Biochemist: How does an antibody grip a site where greasy side chains, exposed backbone and charges of both signs sit close together? That is the problem posed by the bacterial flagellar protein FlbD.

The target sequence is: MIKVTDFSNNEKYLNPDLIEKMELIPDTLLTLTSGRNIIVREGPSVIIERIVDFRKKCNEKISNPLSIPVEKRQEKEIIEKQ

The starting heavy and light variable domains are: VH: QVQLQQSGPELVKPGASVKISCKASGYSSLLYIINWVKQRPGQGLEWIGRIIMISGSTNYSEKFKGKATLTADKSSSTAYMHLSSLTSVDSAVYFCARHSLDDDSPNDNPYWGQGTSVTVSS VL: DILLTQSPAILSVSPGERVSLSCRASQSVSEALHWYQQRTNGSPRPLIKYADELESGIPSRFSGSGSGTDFTLNINSVESEDIADYFCQQDYGDHSTFGAGTKLELK

Here is the predicted structure of the unmutated complex.
């Protein structure tokens, strides 16, 4: 889950896997996989940073010396989703 | 009360152009889409295109590219549709419809204008 | 463009019957499918948004279901005021389309 802020300044937590597309109009419009839209105050770069940080935290449990580097896998996943 | 008010009926000759207005009242937000829809007598609804009021960004049905041009005046909360090179097949009722851009908004009720009749007579 | 196919084209029913109107999309529109009622000489009236969300002020005899490509509008017990044309609309993404409509008739 990542934190986002709506135009009423309410904080919400969004499953980043449900974001299909981000557009700047000039605010950030998130299009969800359902076809619904939400407008948030955070810029696209901030949202991307939060997605990266979330994915890094999710992979910390598997940072075992016997596994492939987490940073390499995480970077590859982010590129494919963009 | 929230309303979409469209400009009045148009009677024009073939080859002319018209500009239909759609004024939103009752809210000051520009976080909405105006869709434009054509309906010929006794026929269904055809989507022409949409405009995002706050950005002026547009998308058109392929059928209406070159026929329709959508614009917005943000200061008056008014959307416009310009129809060019009119022929008899352009004779129809044209609706505007408002849809909130933000589905989390408490003011997300859709509204339809009353329709604008365009008659192209030879 | 995403084609919406509505069936039947015309549906004749008796008052009090339950009816189901079909809308099928040529590709997935996820939940982005909306239903409208249009009476003779009227503007379209929003009924259902996002497949199953009843619009404010719409009687509870109306309901919607579906996701992806196959959608249904139900009228639990048809009343004479329900005589109208019914249209589905998809707005998945930045383009929209309408179905050709279903004409609902009594008898």

Structural biologist: Each polar group it buries needs a partner to replace the lost water. All structures and binding effects here are computed, not measured. Numbering runs sequentially along each chain, and we compare each design with the incumbent, the best so far.

Biochemist: Take light alanine 32 to valine. I claim it binds about as well as the start. True or false?

Structural biologist: False; predicted binding is worse. In this first light loop, alanine only grazes target Ser34 and Gly35. Valine rests against Gly35, but light Glu31 loses its backbone hydrogen bond with Ser34. The added bulk probably displaces the loop.

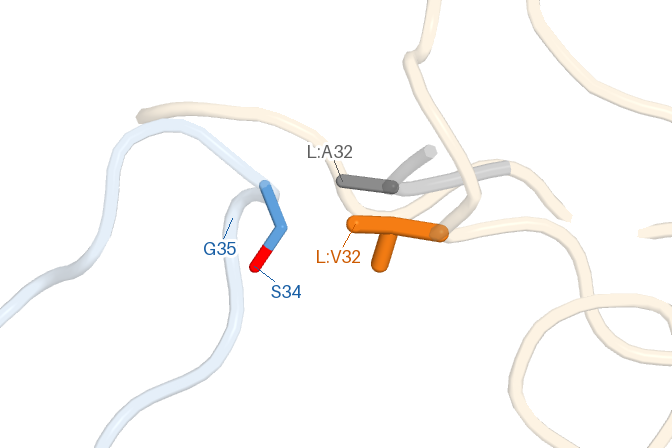
Light alanine 32 to valine beside target Ser34 and Gly35, with the old side chain gray, the new orange and the target blue. Here and below, any dashes link polar atoms that lie close in one sampled model; some don't hold up in repeat predictions, and the text doesn't count them.

Biochemist: Is light tyrosine 50 to leucine, with light tyrosine 92 to phenylalanine, an upgrade or a downgrade?

Structural biologist: A predicted sideways move, so the start stays. Leucine, in the second light loop, still lies against target Arg36. Phenylalanine, in the third, keeps target Gly35 but loses Ser34 and, lacking a hydroxyl, the hydrogen bond to Glu20. Arg36 trades its salt bridge with light Glu31 for one with heavy Asp104, perhaps compensating.

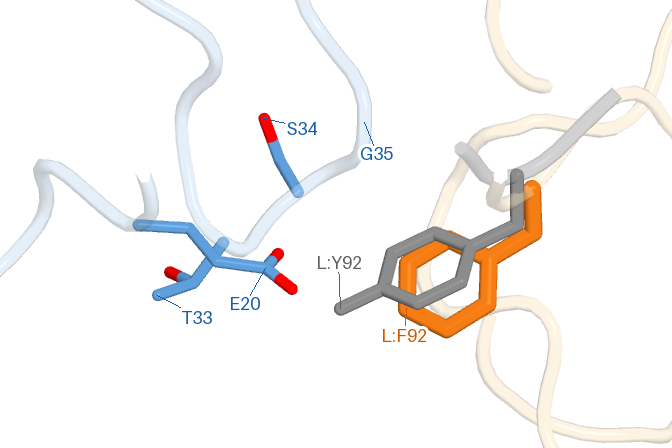
Light tyrosine 92 to phenylalanine, with target Glu20 and Thr33 through Gly35.

Biochemist: Which way does binding move with light glutamate 31 to aspartate and light alanine 32 to leucine?

Structural biologist: Downward, in the prediction. The shorter acid keeps the salt bridge to target Arg36 but loses both packing and backbone bonding with Ser34. Leucine presses against target Gly35 and Arg36. Crowding is again plausible, though either edit could be responsible.

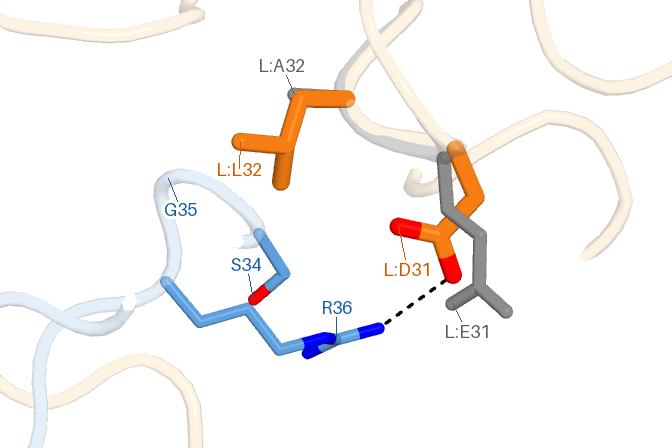
Light glutamate 31 to aspartate and alanine 32 to leucine near target Ser34 through Arg36, with the old binder laid onto the new pose.

Biochemist: Is heavy aspartate 102 to proline, with light tyrosine 50 to phenylalanine, worth pursuing?

Structural biologist: No, predicted binding is far worse. Asp102, in the third heavy loop, touches target Ile39 and hydrogen-bonds to its backbone, while Tyr50 covers target Arg36. The variant has no reliable placement, so its contacts are unknown. I suspect proline constrains the loop, but neither edit is isolated.

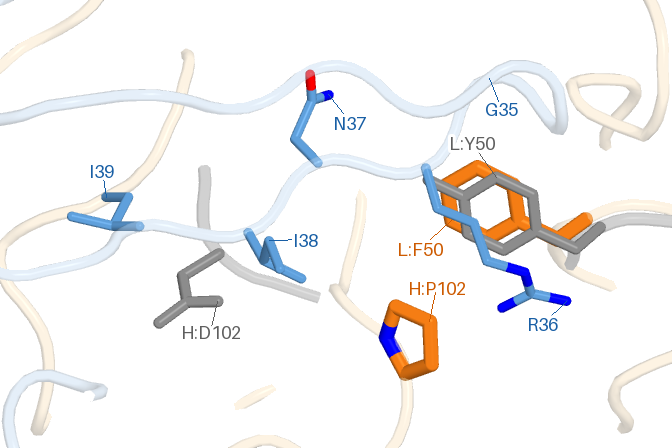
Heavy aspartate 102 to proline and light tyrosine 50 to phenylalanine, laid onto the earlier pose beside target Gly35 through Ile39.

Biochemist: Tell me whether light tyrosine 50 to aspartate gains or loses affinity.

Structural biologist: It loses a great deal of predicted affinity, and no dependable complex emerges. An acid near target Arg36 sounds attractive, but light Glu31 and Glu53 already pair with it. Since leucine seems tolerated, position 50 probably serves as nonpolar cover for the arginine.

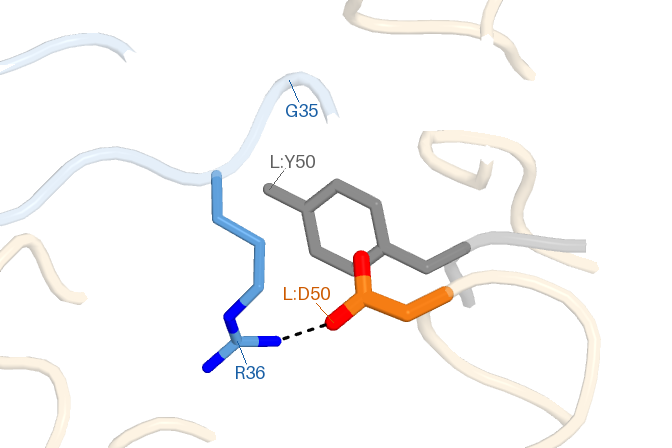
Light tyrosine 50 to aspartate, with target Gly35 and Arg36.

Biochemist: Heavy isoleucine 54 to arginine, with heavy serine 55 to asparagine, leaves binding about equal. True or false?

Structural biologist: False; it is predicted to bind better. In the second heavy loop, arginine preserves isoleucine's packing on target Ile25 and Pro26 and adds a salt bridge to Asp27. Asparagine settles against Ile25, which serine hardly reaches. Both may contribute, and both enter the new incumbent.

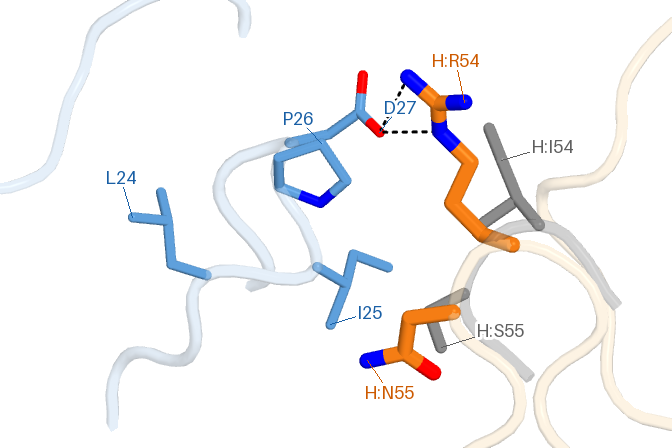
Heavy isoleucine 54 to arginine and serine 55 to asparagine, with target Leu24 through Asp27.

Biochemist: Upgrade or downgrade for heavy asparagine 55 to tyrosine with light serine 30 to leucine?

Structural biologist: Neither, as modelled, so the incumbent stays. Tyrosine spreads from target Ile25 to Pro26 and hydrogen-bonds to Asp27, while heavy Arg54 leaves Ile25 and Pro26 for target Phe7. Leucine adds contact with target Gly35 but forfeits serine's bond to the Thr33 backbone. Heavy Asp102 also loses its bond to target Ile39. Gains and losses seem to cancel.

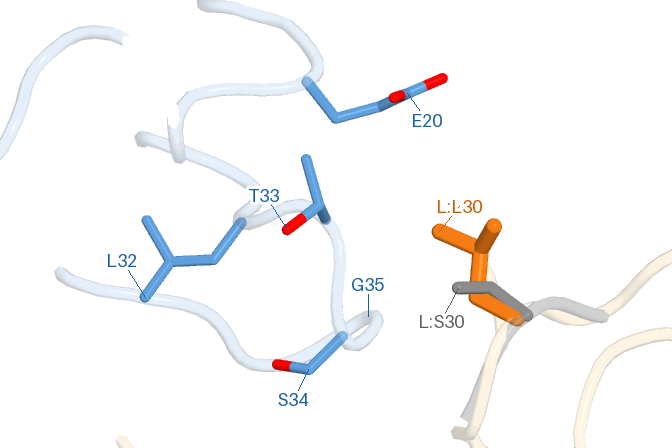
Light serine 30 to leucine near target Glu20 and Leu32 through Gly35, with the old binder laid onto the new pose.

Biochemist: Where does light tyrosine 92 to lysine send binding?

Structural biologist: Nowhere; the prediction stays flat. A salt bridge to target Glu20 replaces the hydrogen bond, and packing on target Gly35 disappears. It looks like an even exchange, and we keep tyrosine.

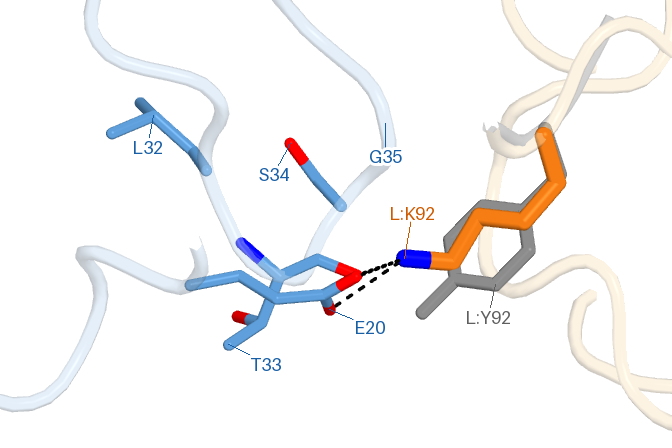
Light tyrosine 92 to lysine, with target Glu20 and Leu32 through Gly35.

Biochemist: Should we pursue heavy serine 29 to asparagine with heavy histidine 99 to lysine?

Structural biologist: Yes, predicted binding improves, and both edits join the incumbent. They lie in the first and third heavy loops, and neither position touches the target steadily before or after. The contacts don't explain the gain.

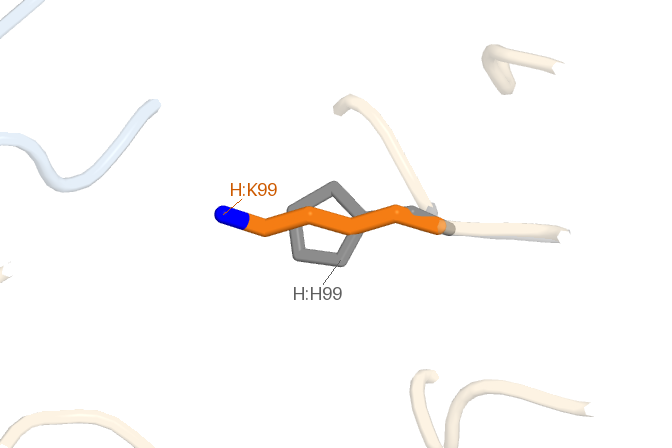
Heavy histidine 99 to lysine, with no target residue close enough to draw.

Biochemist: Does heavy arginine 54 to leucine, with light tyrosine 92 to phenylalanine, gain or lose affinity?

Structural biologist: It loses predicted affinity. Leucine keeps target Ile25 and Pro26 but cannot pair with Asp27, and heavy Asn55 slips off Ile25. Phenylalanine gives up the bond to target Glu20 while adding contact with Ser34. Because that edit appears in an earlier neutral pair, I suspect the missing arginine more.

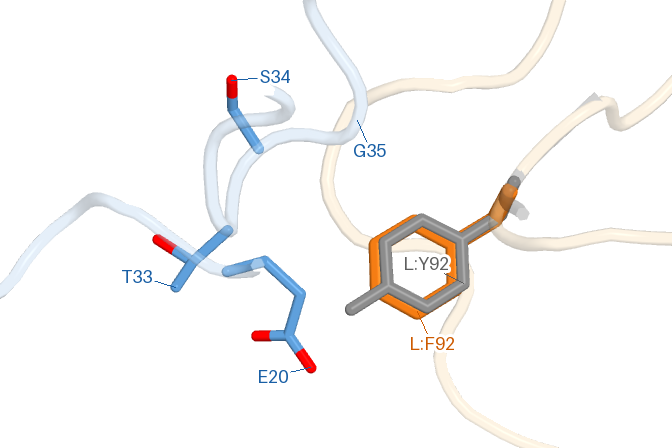
Light tyrosine 92 to phenylalanine beside target Glu20 and Thr33 through Gly35.

Biochemist: Heavy asparagine 55 to methionine, with light alanine 32 to valine, matches the incumbent. True or false?

Structural biologist: False; it is predicted to bind far worse. Methionine touches target Ile25 as asparagine does. Valine again meets target Gly35, light Glu31 loses its packing and backbone bond with Ser34, and light Ser30 shifts its bond from target Thr33 to Ser34. This echoes valine alone, though methionine may add to the cost.

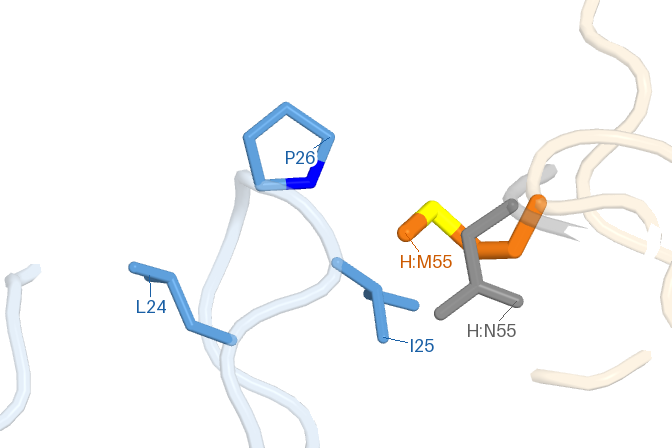
Heavy asparagine 55 to methionine, with target Leu24 through Pro26.

Biochemist: Is light serine 30 to asparagine an upgrade or a downgrade?

Structural biologist: A predicted downgrade. Both side chains bond to the target's Thr33 backbone and touch Ser34. Heavy Asp102 loses its bond to target Ile39, but that also happens in a neutral design, so the contacts offer no clear cause.

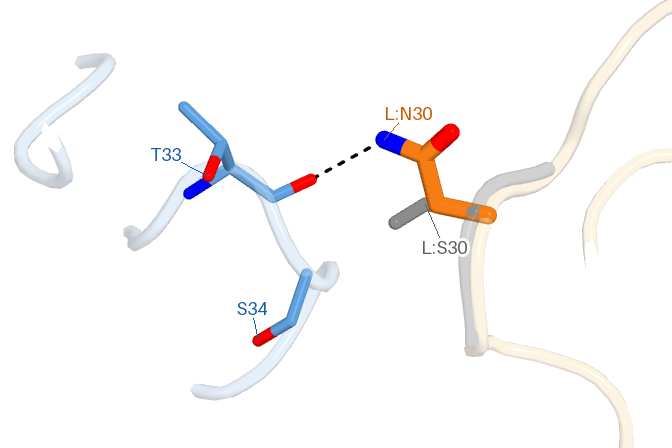
Light serine 30 to asparagine, with target Thr33 and Ser34.

Biochemist: Which direction for heavy aspartate 102 to tyrosine with heavy aspartate 103 to glycine?

Structural biologist: Steeply downward, as computed. Tyrosine leaves target Ile39 for Phe7. Asp103 packs against target Arg36 and Asn37 and hydrogen-bonds to the Asn37 backbone, including through its own backbone; glycine merely brushes Asn37. Heavy Leu101 gains contacts, but the loop probably loses its hold on the strand. The two edits' shares are unknown.

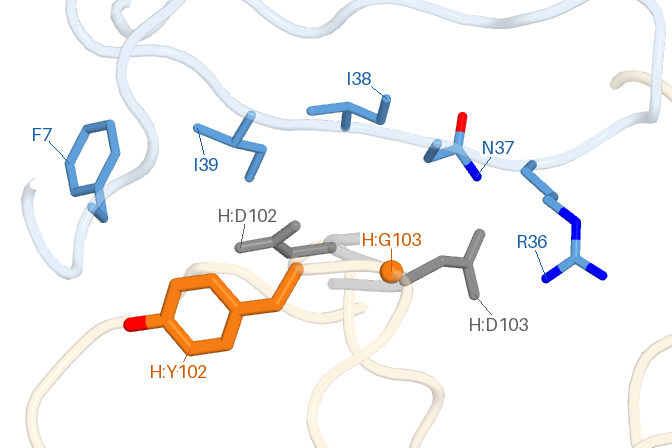
Heavy aspartate 102 to tyrosine and aspartate 103 to glycine, with target Phe7 and Arg36 through Ile39.

Biochemist: Is heavy aspartate 102 to methionine worth pursuing?

Structural biologist: Yes, it is predicted to bind better and becomes the incumbent. Methionine surrenders the bond to the target's Ile39 backbone but packs against both Ile39 and Phe7. Heavy Asn29, Leu101 and Asp104 gain contact with target Phe7, Asn37 and Ile38, respectively. A flexible hydrophobe likely suits this greasy patch better than an acid that must shed water.

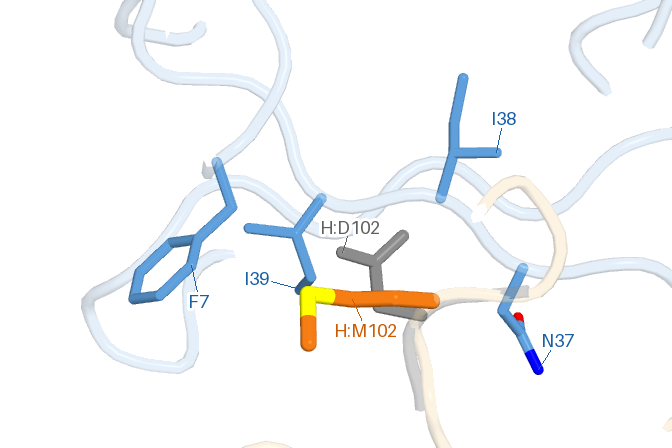
Heavy aspartate 102 to methionine, with target Phe7 and Asn37 through Ile39.

Biochemist: Tell me whether heavy aspartate 104 to threonine gains or loses affinity.

Structural biologist: Predicted affinity falls sharply. Aspartate pairs with target Lys12 and touches Ile38, despite the like charge of target Asp6 nearby. Threonine makes no lasting contact. Heavy Asp103 takes over Lys12, heavy Asn29 and Met102 leave target Phe7, and heavy Leu31 leaves target Asp27. The original salt bridge seems to position the loop.

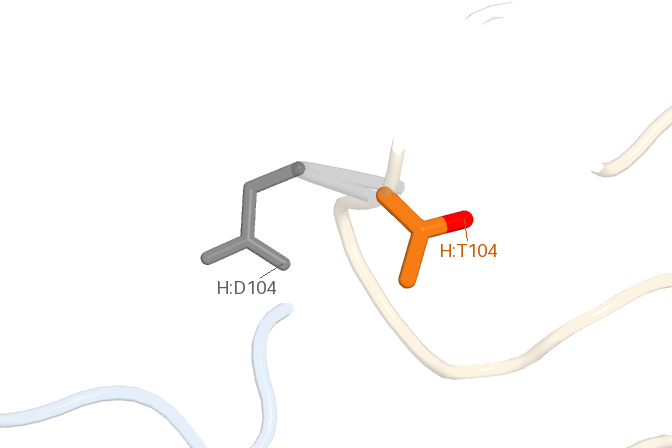
Heavy aspartate 104 to threonine, with the old binder laid onto the new pose and no target residue close enough to draw.

Biochemist: Light tyrosine 50 to aspartate, with light tyrosine 92 to glutamine, binds like the incumbent. True or false?

Structural biologist: False; predicted binding is far worse. The tyrosines contact target Arg36, Glu20 and Gly35, but the variant has no trustworthy pose to compare. Aspartate alone has a similar effect, so we learn little about glutamine.

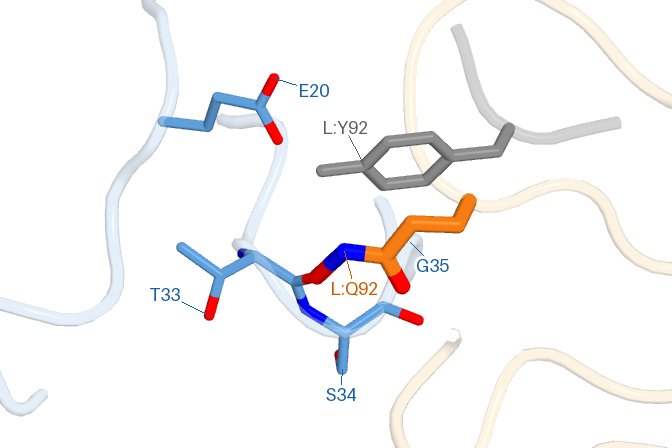
Light tyrosine 92 to glutamine, with target Glu20 and Thr33 through Gly35.

Biochemist: Upgrade or downgrade for heavy asparagine 29 to histidine with light tyrosine 92 to threonine?

Structural biologist: A downgrade, as predicted. Histidine keeps the contact with target Phe7, but threonine holds neither target Glu20 nor Gly35. Light Tyr50 picks up Gly35, light Glu31 loses its backbone bond with target Ser34, and light Asp94 approaches the like-charged target Glu23. Threonine may be too short, though histidine isn't cleared.

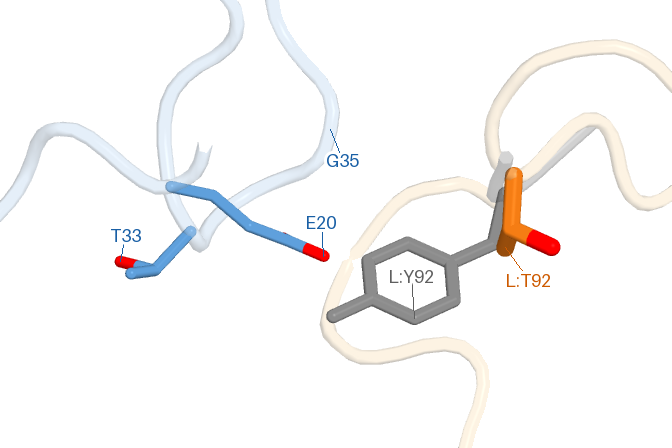
Light tyrosine 92 to threonine, with target Glu20, Thr33 and Gly35.

Biochemist: Which design is best overall?

Structural biologist: The one carrying heavy Asn29, Arg54, Asn55, Lys99 and Met102, with the light chain unchanged. Its interface is confidently modelled, and its predicted binding is far better than the start's.

Its sequences are: VH: QVQLQQSGPELVKPGASVKISCKASGYSNLLYIINWVKQRPGQGLEWIGRIIMRNGSTNYSEKFKGKATLTADKSSSTAYMHLSSLTSVDSAVYFCARKSLMDDSPNDNPYWGQGTSVTVSS VL: DILLTQSPAILSVSPGERVSLSCRASQSVSEALHWYQQRTNGSPRPLIKYADELESGIPSRFSGSGSGTDFTLNINSVESEDIADYFCQQDYGDHSTFGAGTKLELK

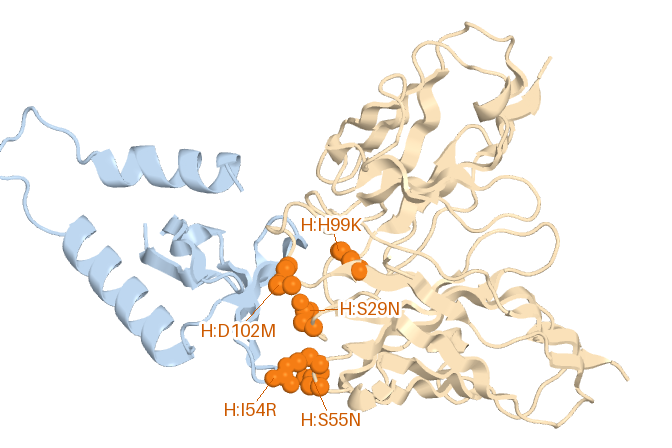
The final complex, with the target pale blue, the binder pale orange and side chains differing from the start as orange spheres.

Biochemist: So what does this target want?

Structural biologist: The predictions favor hydrophobes at heavy 31, 101 and 102 over target Phe7, Leu29 and Ile39. Beside them, keep heavy Asp103 on the target's Asn37 backbone and an acid at heavy 104 for target Lys12. Heavy 54 appears to suit arginine, which both packs and reaches target Asp27.

On the light chain, they favor Ser30 and Glu31 bonding to the target's Thr33 and Ser34 backbone, with small alanine at 32. Target Arg36 takes acids at light 31 and 53 and nonpolar cover from light 50. Light 92 seems to need enough length to reach target Glu20 or Gly35.

Avoid bulk at light 32, aspartate at light 50 and losing the acid at heavy 104. Treat proline at heavy 102 and glycine at heavy 103 as suspect, remembering that each appears only alongside another edit.